The target is a Roadblock/LC7 domain-containing protein from a Nitrosopumilaceae archaeon.

Target sequence: MSELISYNTFGKFFDQVLGLDESIRFVAIHDGSFKAKYQNGVEGYFKEEEIKLSLSEAHNRWDSRKMLSFRIGEPKFAMAQYGKINRITIPLGSEGIILVTTELDADIERIVEGIIYARSKFFQTK

Starting nanobody, numbered sequentially rather than by an antibody scheme: QVQLQESGGGLVQAGGSLRLSCAASGSTSSIDEYGWYRQAPGKEREFVATILSEGFTNYADSVKGRFTISRDNAKNTVYLQMNSLKPEDTAVYYCAVIFYGVFSPNDADDYWGQGTQVTVSS

A model of the two together, with the target as the first chain:
Amino acid sequence: MSELISYNTFGKFFDQVLGLDESIRFVAIHDGSFKAKYQNGVEGYFKEEEIKLSLSEAHNRWDSRKMLSFRIGEPKFAMAQYGKINRITIPLGSEGIILVTTELDADIERIVEGIIYARSKFFQTK
Amino acid sequence: QVQLQESGGGLVQAGGSLRLSCAASGSTSSIDEYGWYRQAPGKEREFVATILSEGFTNYADSVKGRFTISRDNAKNTVYLQMNSLKPEDTAVYYCAVIFYGVFSPNDADDYWGQGTQVTVSS
């Protein structure tokens, strides 16, 4: 057990997100650097390099979603369901992205609301 | 290994201002988070402010609106602008940096400077 005196912004955020529901498998942030955490007892399907590439590609897709903002507002989240998991992406500031994966039967709307709340708590803008 | 050196402390009257600096040297290529902490005599070290490499900030409630954290990535330096200083702000101020583990952010490593004294007289 590590005892940090420091304010551990990412650790606090990841623990809050993983604590939202047991169906959450994994949370990551890509914002110039890569940080991630698995839910207790969860083994990932991908190597670290594959996760990083996937997040980089998610940034590109997010830029495409923003192109519709002038008509329908800023995109708030996206979700893709795969055969084994759900993959949720949520923006973090202007350049970052939060990635969360869940079990197939997860309550997506409740989880997304919880992630957005945690984002506002730990990543305050000016 | 990273080394941190604080500067800018001193004696100031209540209502005054100081600007602290913290220069990081050594293995600085990807510092994830800078923070300022303080410790008054007989008290535990407490959080003051933090700034992420992306510019997100957090502040302790006792300093919001009075203190501003900022950073210069090119110089690996973080600053704390302290305005409207009060006697209760008197403390040794410490700079810290955090390196997060990729899959274990709660097992992050922190590194601390030696501190700089700030004394606010009434």

All structures and binding changes described here are computational predictions, not measurements.

## Variant 1

Glu33→Arg in the nanobody's CDR1 gives a large predicted loss against the starting sequence, which is the initial working design. Glu33 hydrogen-bonds to Thr9 in a target helix, whereas the arginine variant cannot be placed reliably on the target. A longer, positive side chain probably cannot stand in for the carboxylate as a hydrogen-bond acceptor.

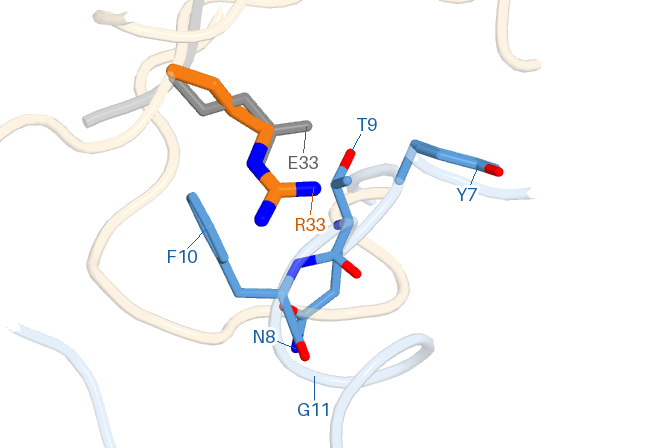
Glu33→Arg is overlaid on the earlier pose near target Asn8, Thr9 and Phe10, with the old side chain gray, the new one orange and target residues blue. Only one of the repeated predictions is pictured each time, with dashes for its possible hydrogen bonds; the text goes by what most predictions agree on, which may be fewer bonds.

## Variant 2

Asp107→Tyr in CDR3 leaves predicted binding essentially unchanged and is not kept. Neither side chain makes lasting contact with the target. Elsewhere, hydrogen bonds to target Gln124 and Asp15 and packing against target Gly93 disappear at no evident cost.

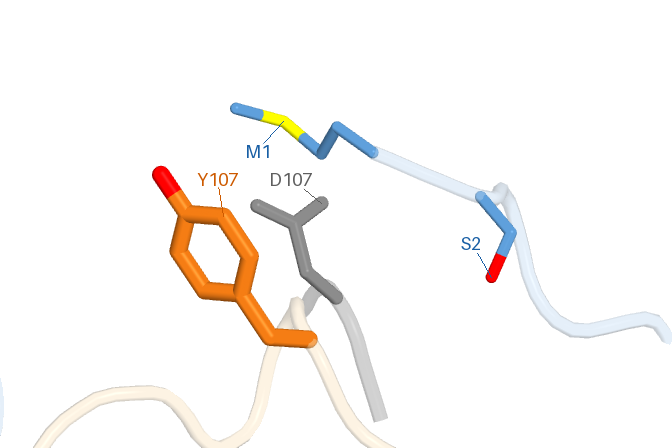
Asp107→Tyr is shown with target Met1 and Ser2.

## Variant 3

Asp107→Leu is also neutral in the model, and aspartate stays. Leucine finds no stable partner, and nanobody Phe56 again loses touch with target Gly93. Position 107 appears to lie outside the interface, where added hydrophobic surface has nothing to bury against.

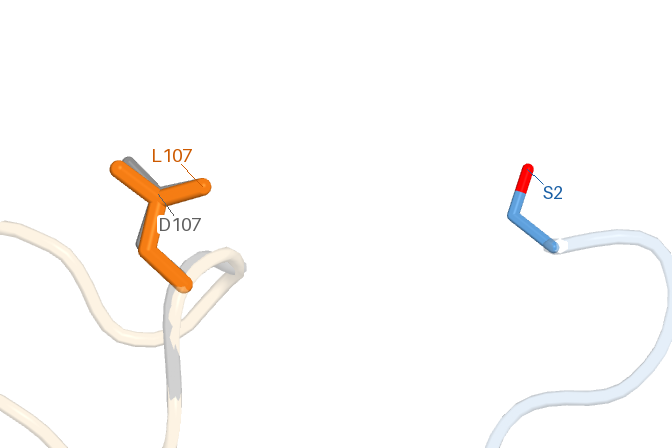
Asp107→Leu is shown with target Ser2.

## Variant 4

Leu52→Met + Asn58→Met + Asp107→His + Ala108→Thr is predicted to bind more weakly and is set aside. In the working design's CDR2, Leu52 rests against target Thr9, Phe10 and Phe123, while Asn58 lies against target Tyr7 and hydrogen-bonds to target Gln124 and the Phe122 backbone. In CDR3, Asp107 is free and Ala108 only grazes target Leu4.

The variant's binding mode is uncertain. Removing the Asn58 amide is a plausible cause, but the mutations cannot be separated here.

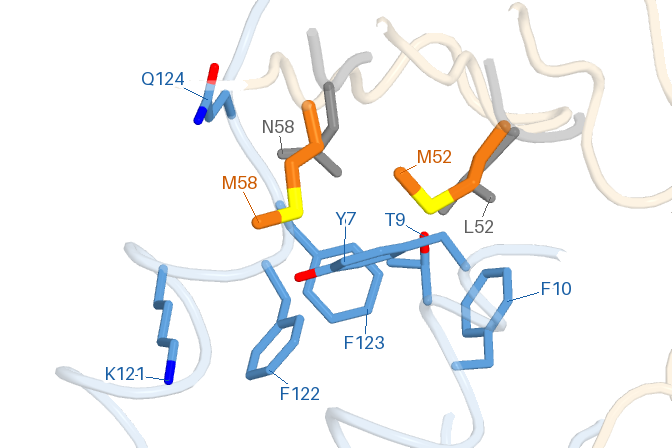
Asn58→Met and Leu52→Met are shown with target Tyr7, Thr9, Phe10 and Lys121 to Gln124.

## Variant 5

With Tyr100→Asp in CDR3, the nanobody is far less likely to bind, by the model, so tyrosine stays. Tyr100 packs against target Asn8, Phe10 and Lys35, and hydrogen-bonds to Asn8 and the backbone of Thr9 and Phe10. No dependable complex emerges with aspartate, which probably brings a poorly accommodated charge into this partly hydrophobic site.

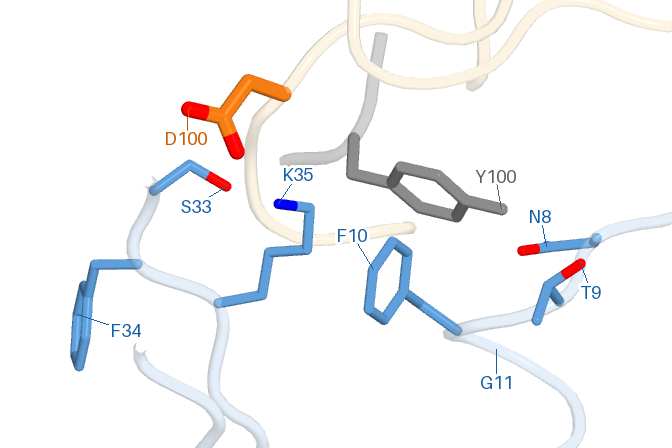
Tyr100→Asp is overlaid on the earlier pose among target Asn8, Thr9, Phe10 and Lys35.

## Variant 6

Tyr100→Gln likewise produces a large predicted loss and is dropped. Its position on the target is again unresolved, so charge alone is unlikely to explain the aspartate result. A flexible amide apparently cannot reproduce tyrosine's combination of ring packing and a well-placed hydroxyl.

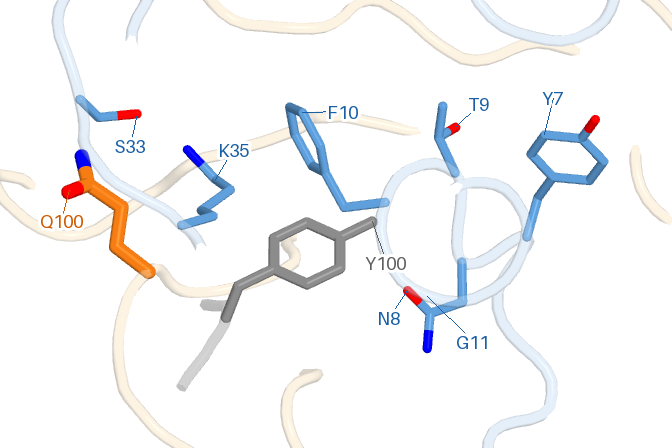
Tyr100→Gln is overlaid on the earlier pose near target Asn8, Thr9, Phe10 and Lys35.

## Variant 7

Asn58→Phe in CDR2 is predicted to bind more weakly, and asparagine is retained. The ring lies against target Tyr7 and Gln124 but cannot make the former hydrogen bonds to Gln124 and the Phe122 backbone. Nanobody Thr50 also leaves target Tyr7, and contacts around target Leu4 shift. Position 58 seems to need a polar group, consistent with variant 4.

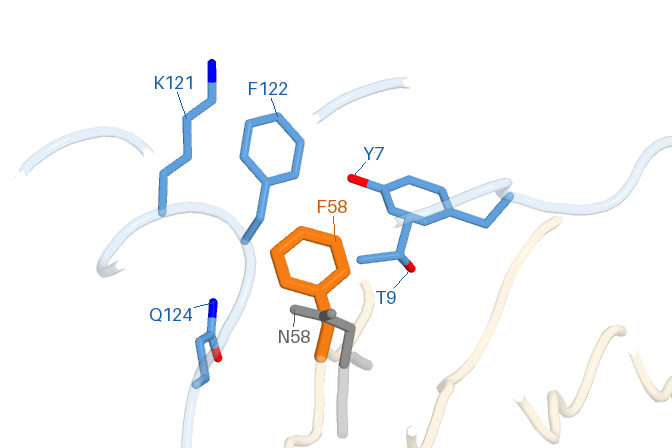
Asn58→Phe is shown with target Tyr7, Phe122 and Gln124.

## Variant 8

Phe103→Ile in CDR3 makes binding much less likely, by the model, and is discarded. Phe103 sits between target strand residues Phe26, Phe34, Ala36 and Tyr38 and helix residues Glu48 and Ile51. Isoleucine yields no trustworthy arrangement. Although hydrophobic, it is smaller and branched, and probably cannot fill this aromatic-lined site as a flat ring does.

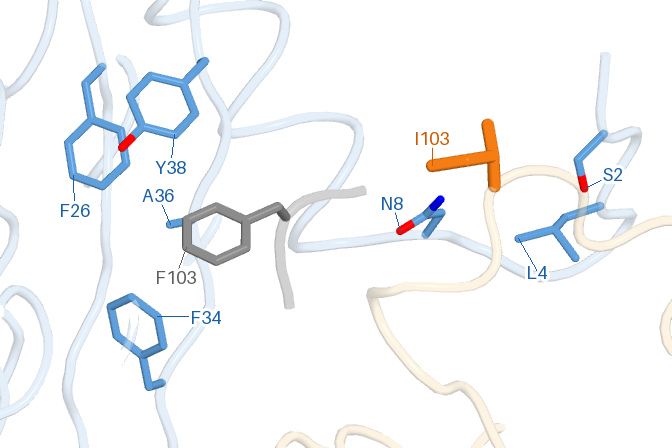
Phe103→Ile is overlaid on the earlier pose with target Phe26, Phe34, Ala36 and Tyr38.

## Variant 9

For Leu52→Tyr in CDR2, the predicted loss is large, and leucine remains. Leucine's packing against target Thr9, Phe10 and Phe123 gives way to an ill-defined complex. The space between these residues may be too tight for a rigid ring and its hydroxyl.

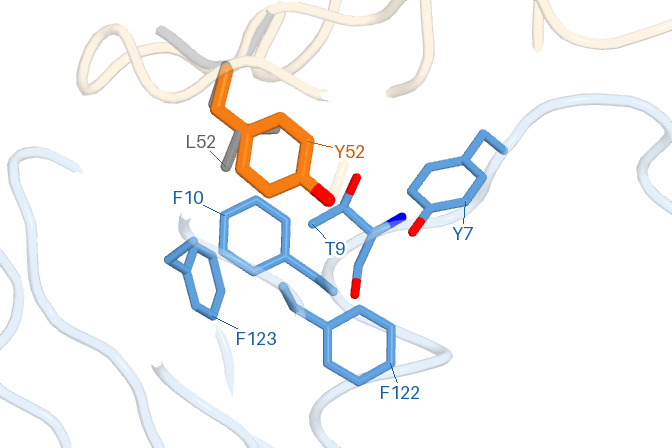
Leu52→Tyr is overlaid on the earlier pose beside target Thr9, Phe10 and Phe123.

## Variant 10

Leu52→Met is predicted to bind about as well as the working design and is not adopted. Methionine keeps all of leucine's partners, although the Thr50 contact with target Tyr7 and the Tyr100 hydrogen bond to target Asn8 lapse. The site seems to accept a nonpolar side chain of similar size, so this mutation alone does not account for variant 4.

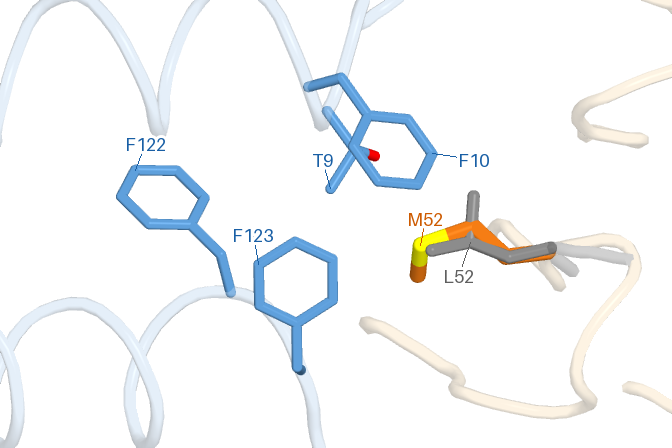
Leu52→Met is shown with target Thr9, Phe10 and Phe123.

## Variant 11

Asp110→Glu in CDR3 gives a predicted gain and becomes the working design. Aspartate packs against Leu4 and hydrogen-bonds to Ser6 in the target's N-terminal loop. Glutamate keeps these interactions, packs against Ser6 and adds hydrogen bonds to the backbone of Ile5 and Ser6. Its extra methylene probably brings the carboxylate within reach of the backbone amides.

Nanobody Pro105 and Ala108 also settle against target Gly11 and Leu4, respectively. Tyr100 loses its hydrogen bond to target Asn8, and Trp112 its contact with target Ser6.

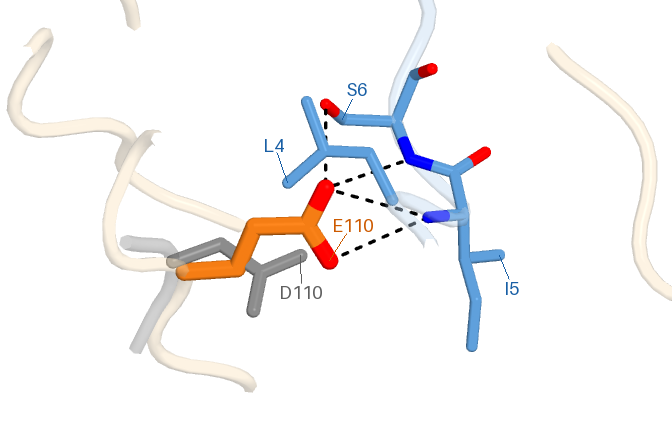
Asp110→Glu is shown with target Leu4, Ile5 and Ser6.

## Variant 12

Val102→Thr in CDR3 makes no appreciable difference to predicted binding, so valine stays. Both residues pack against target Phe34 and form a backbone-to-backbone hydrogen bond with target Ala36. Their similar shapes, and a bond that needs no side chain, probably explain the tolerance.

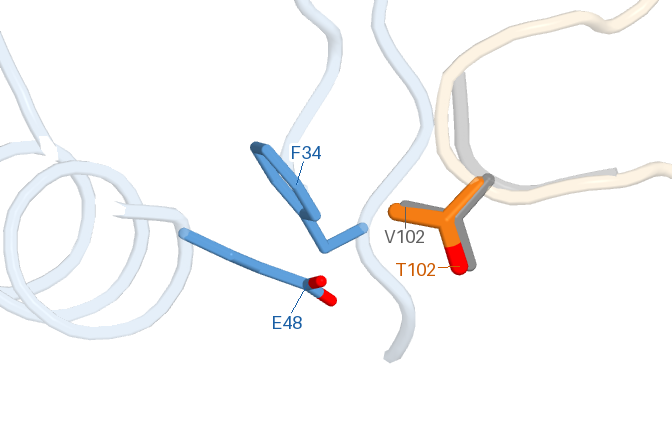
Val102→Thr is shown with target Phe34 and Glu48.

## Variant 13

With Glu54→Ser in CDR2, the nanobody is predicted to bind more tightly, and the mutation joins Glu110 in the working design. Glutamate places its negative charge close to Asp31 in a target loop. Serine stays in contact with Asp31 and hydrogen-bonds to it. Trading repulsion for a hydrogen bond is the likely benefit, even though nanobody Asp32 no longer packs against target Lys35.

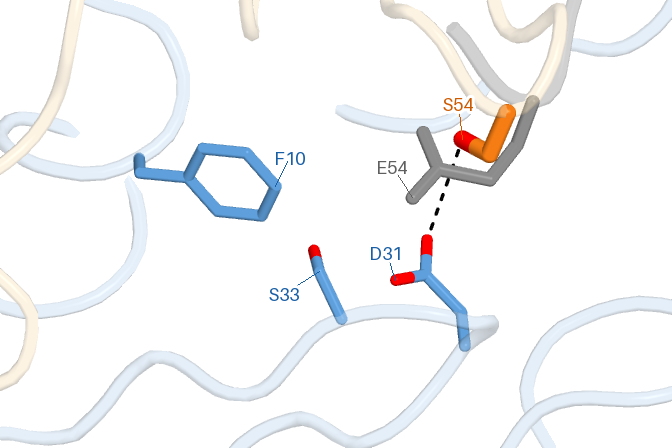
Glu54→Ser is shown with target Phe10, Asp31 and Ser33.

## Variant 14

Phe56→Tyr + Phe99→Lys + Ser104→Asn + Ala108→Ser is more likely to bind, by the model, and all four mutations are carried forward. In CDR2, Tyr56 preserves phenylalanine's packing against target Leu92 and Phe123 and also reaches target Lys126. In CDR3, Asn104 makes a backbone-to-backbone hydrogen bond with target Ala36, which serine only brushed. Position 99 still has no persistent partner, and position 108 only skims target Leu4.

Nanobody Asp32, Glu33 and Thr50 gain packing against target Lys35, Thr9 and Tyr7, respectively, while Glu110 loses packing against target Ser6. The new contacts at positions 56 and 104 may contribute, but no single mutation can be credited.

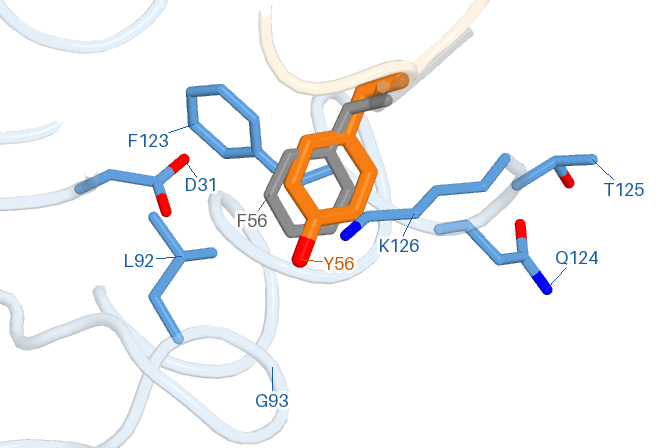
Phe56→Tyr is shown with target Leu92, Phe123 and Lys126.

## Variant 15

Gly55→Thr + Tyr100→Ala + Val102→Met + Asn106→Ser results in a predicted loss and is not kept. In CDR2, Thr55 gives up glycine's faint contact with target Thr125 and Lys126, and neighboring Thr57 loses its hydrogen bonds to Thr125. In CDR3, Ala100 still touches target Phe10 and Lys35 and bonds to Lys35 through its backbone, but lacks tyrosine's hydrogen bonds to target Asn8, Thr9 and Phe10.

Met102 retains target Phe34 and Ala36 while exchanging Glu48 for Lys52. Ser106 hydrogen-bonds to target Asp15 and Lys37 instead of Asn8. Removing Tyr100 may contribute, although this combination retains a defined complex and fares less badly than aspartate or glutamine there. The individual effects remain unresolved.

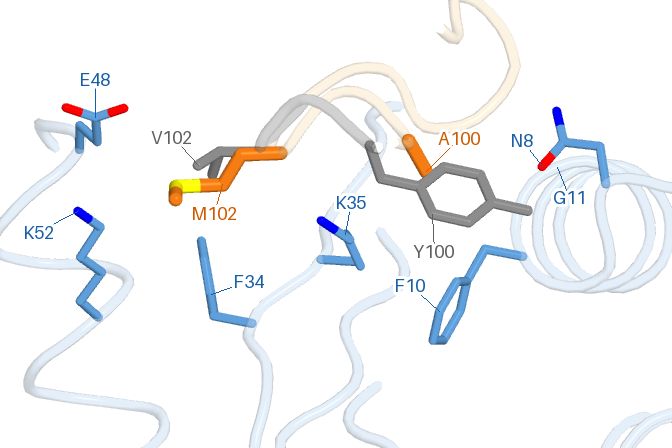
Tyr100→Ala and Val102→Met are shown with target Asn8, Phe10, Phe34, Lys35, Glu48 and Lys52.

## Variant 16

Glu110→Trp in CDR3 is predicted to bind far more weakly and is discarded. Tryptophan lies against target Ser6, Tyr7 and Asn8, giving up glutamate's packing against Leu4 and Ile5 and its hydrogen bonds to Ile5 and Ser6. Nanobody Thr57 also loses its backbone pairing with target Thr125. Bulk apparently cannot replace a carboxylate that holds the N-terminal loop.

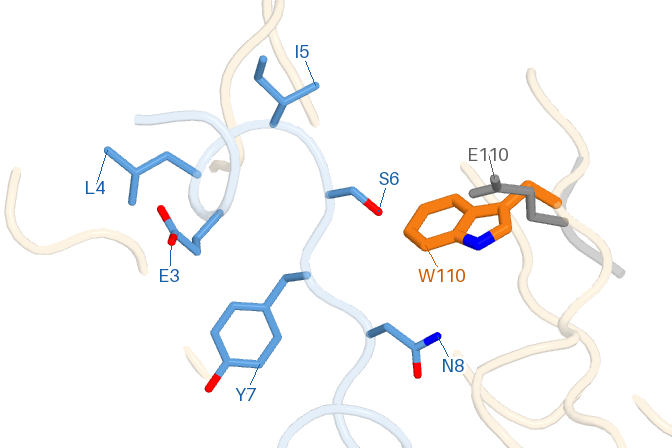
Glu110→Trp is shown with target Glu3 to Asn8.

## Final design

The best design is variant 14, carrying Glu54→Ser + Phe56→Tyr + Phe99→Lys + Ser104→Asn + Ala108→Ser + Asp110→Glu. It shows a large predicted gain over the start, and its interface is modelled with confidence.

Final sequence: QVQLQESGGGLVQAGGSLRLSCAASGSTSSIDEYGWYRQAPGKEREFVATILSSGYTNYADSVKGRFTISRDNAKNTVYLQMNSLKPEDTAVYYCAVIKYGVFNPNDSDEYWGQGTQVTVSS

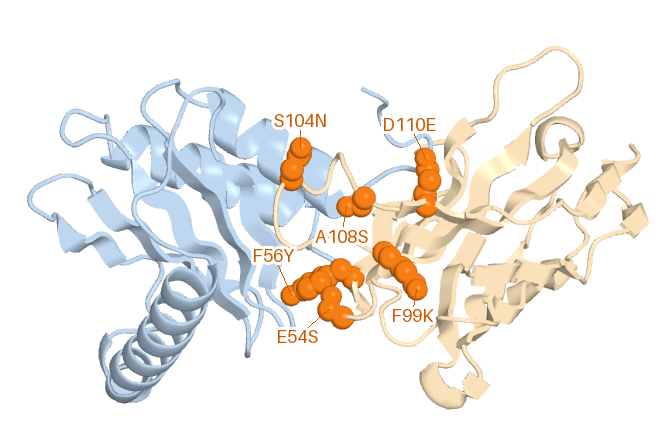
The final complex is shown with the target pale blue, the nanobody pale orange and the side chains that differ from the start as orange spheres.

The predictions favor an aromatic core in CDR3, with Phe103 among target Phe34, Ala36, Tyr38 and Ile51, and Tyr100 packing and hydrogen-bonding around target Asn8 to Phe10. The backbones of nanobody residues 102 and 104 pair with target Ala36. Position 52 suits leucine or methionine against target Phe10 and Phe123, with an aromatic residue at 56 covering target Leu92 and Phe123.

Around this core, the model prefers specific polar partners: Glu110 for target Ile5 and Ser6, Glu33 for target Thr9, Asn58 for the target Phe122 backbone, and a small, uncharged serine at 54 near target Asp31. It disfavors an acid at 54, arginine at 33, bulky rings at 52, 58 or 110, and replacement of the rings at 100 or 103. Position 107 tolerates the single substitutions tried but offers no predicted gain.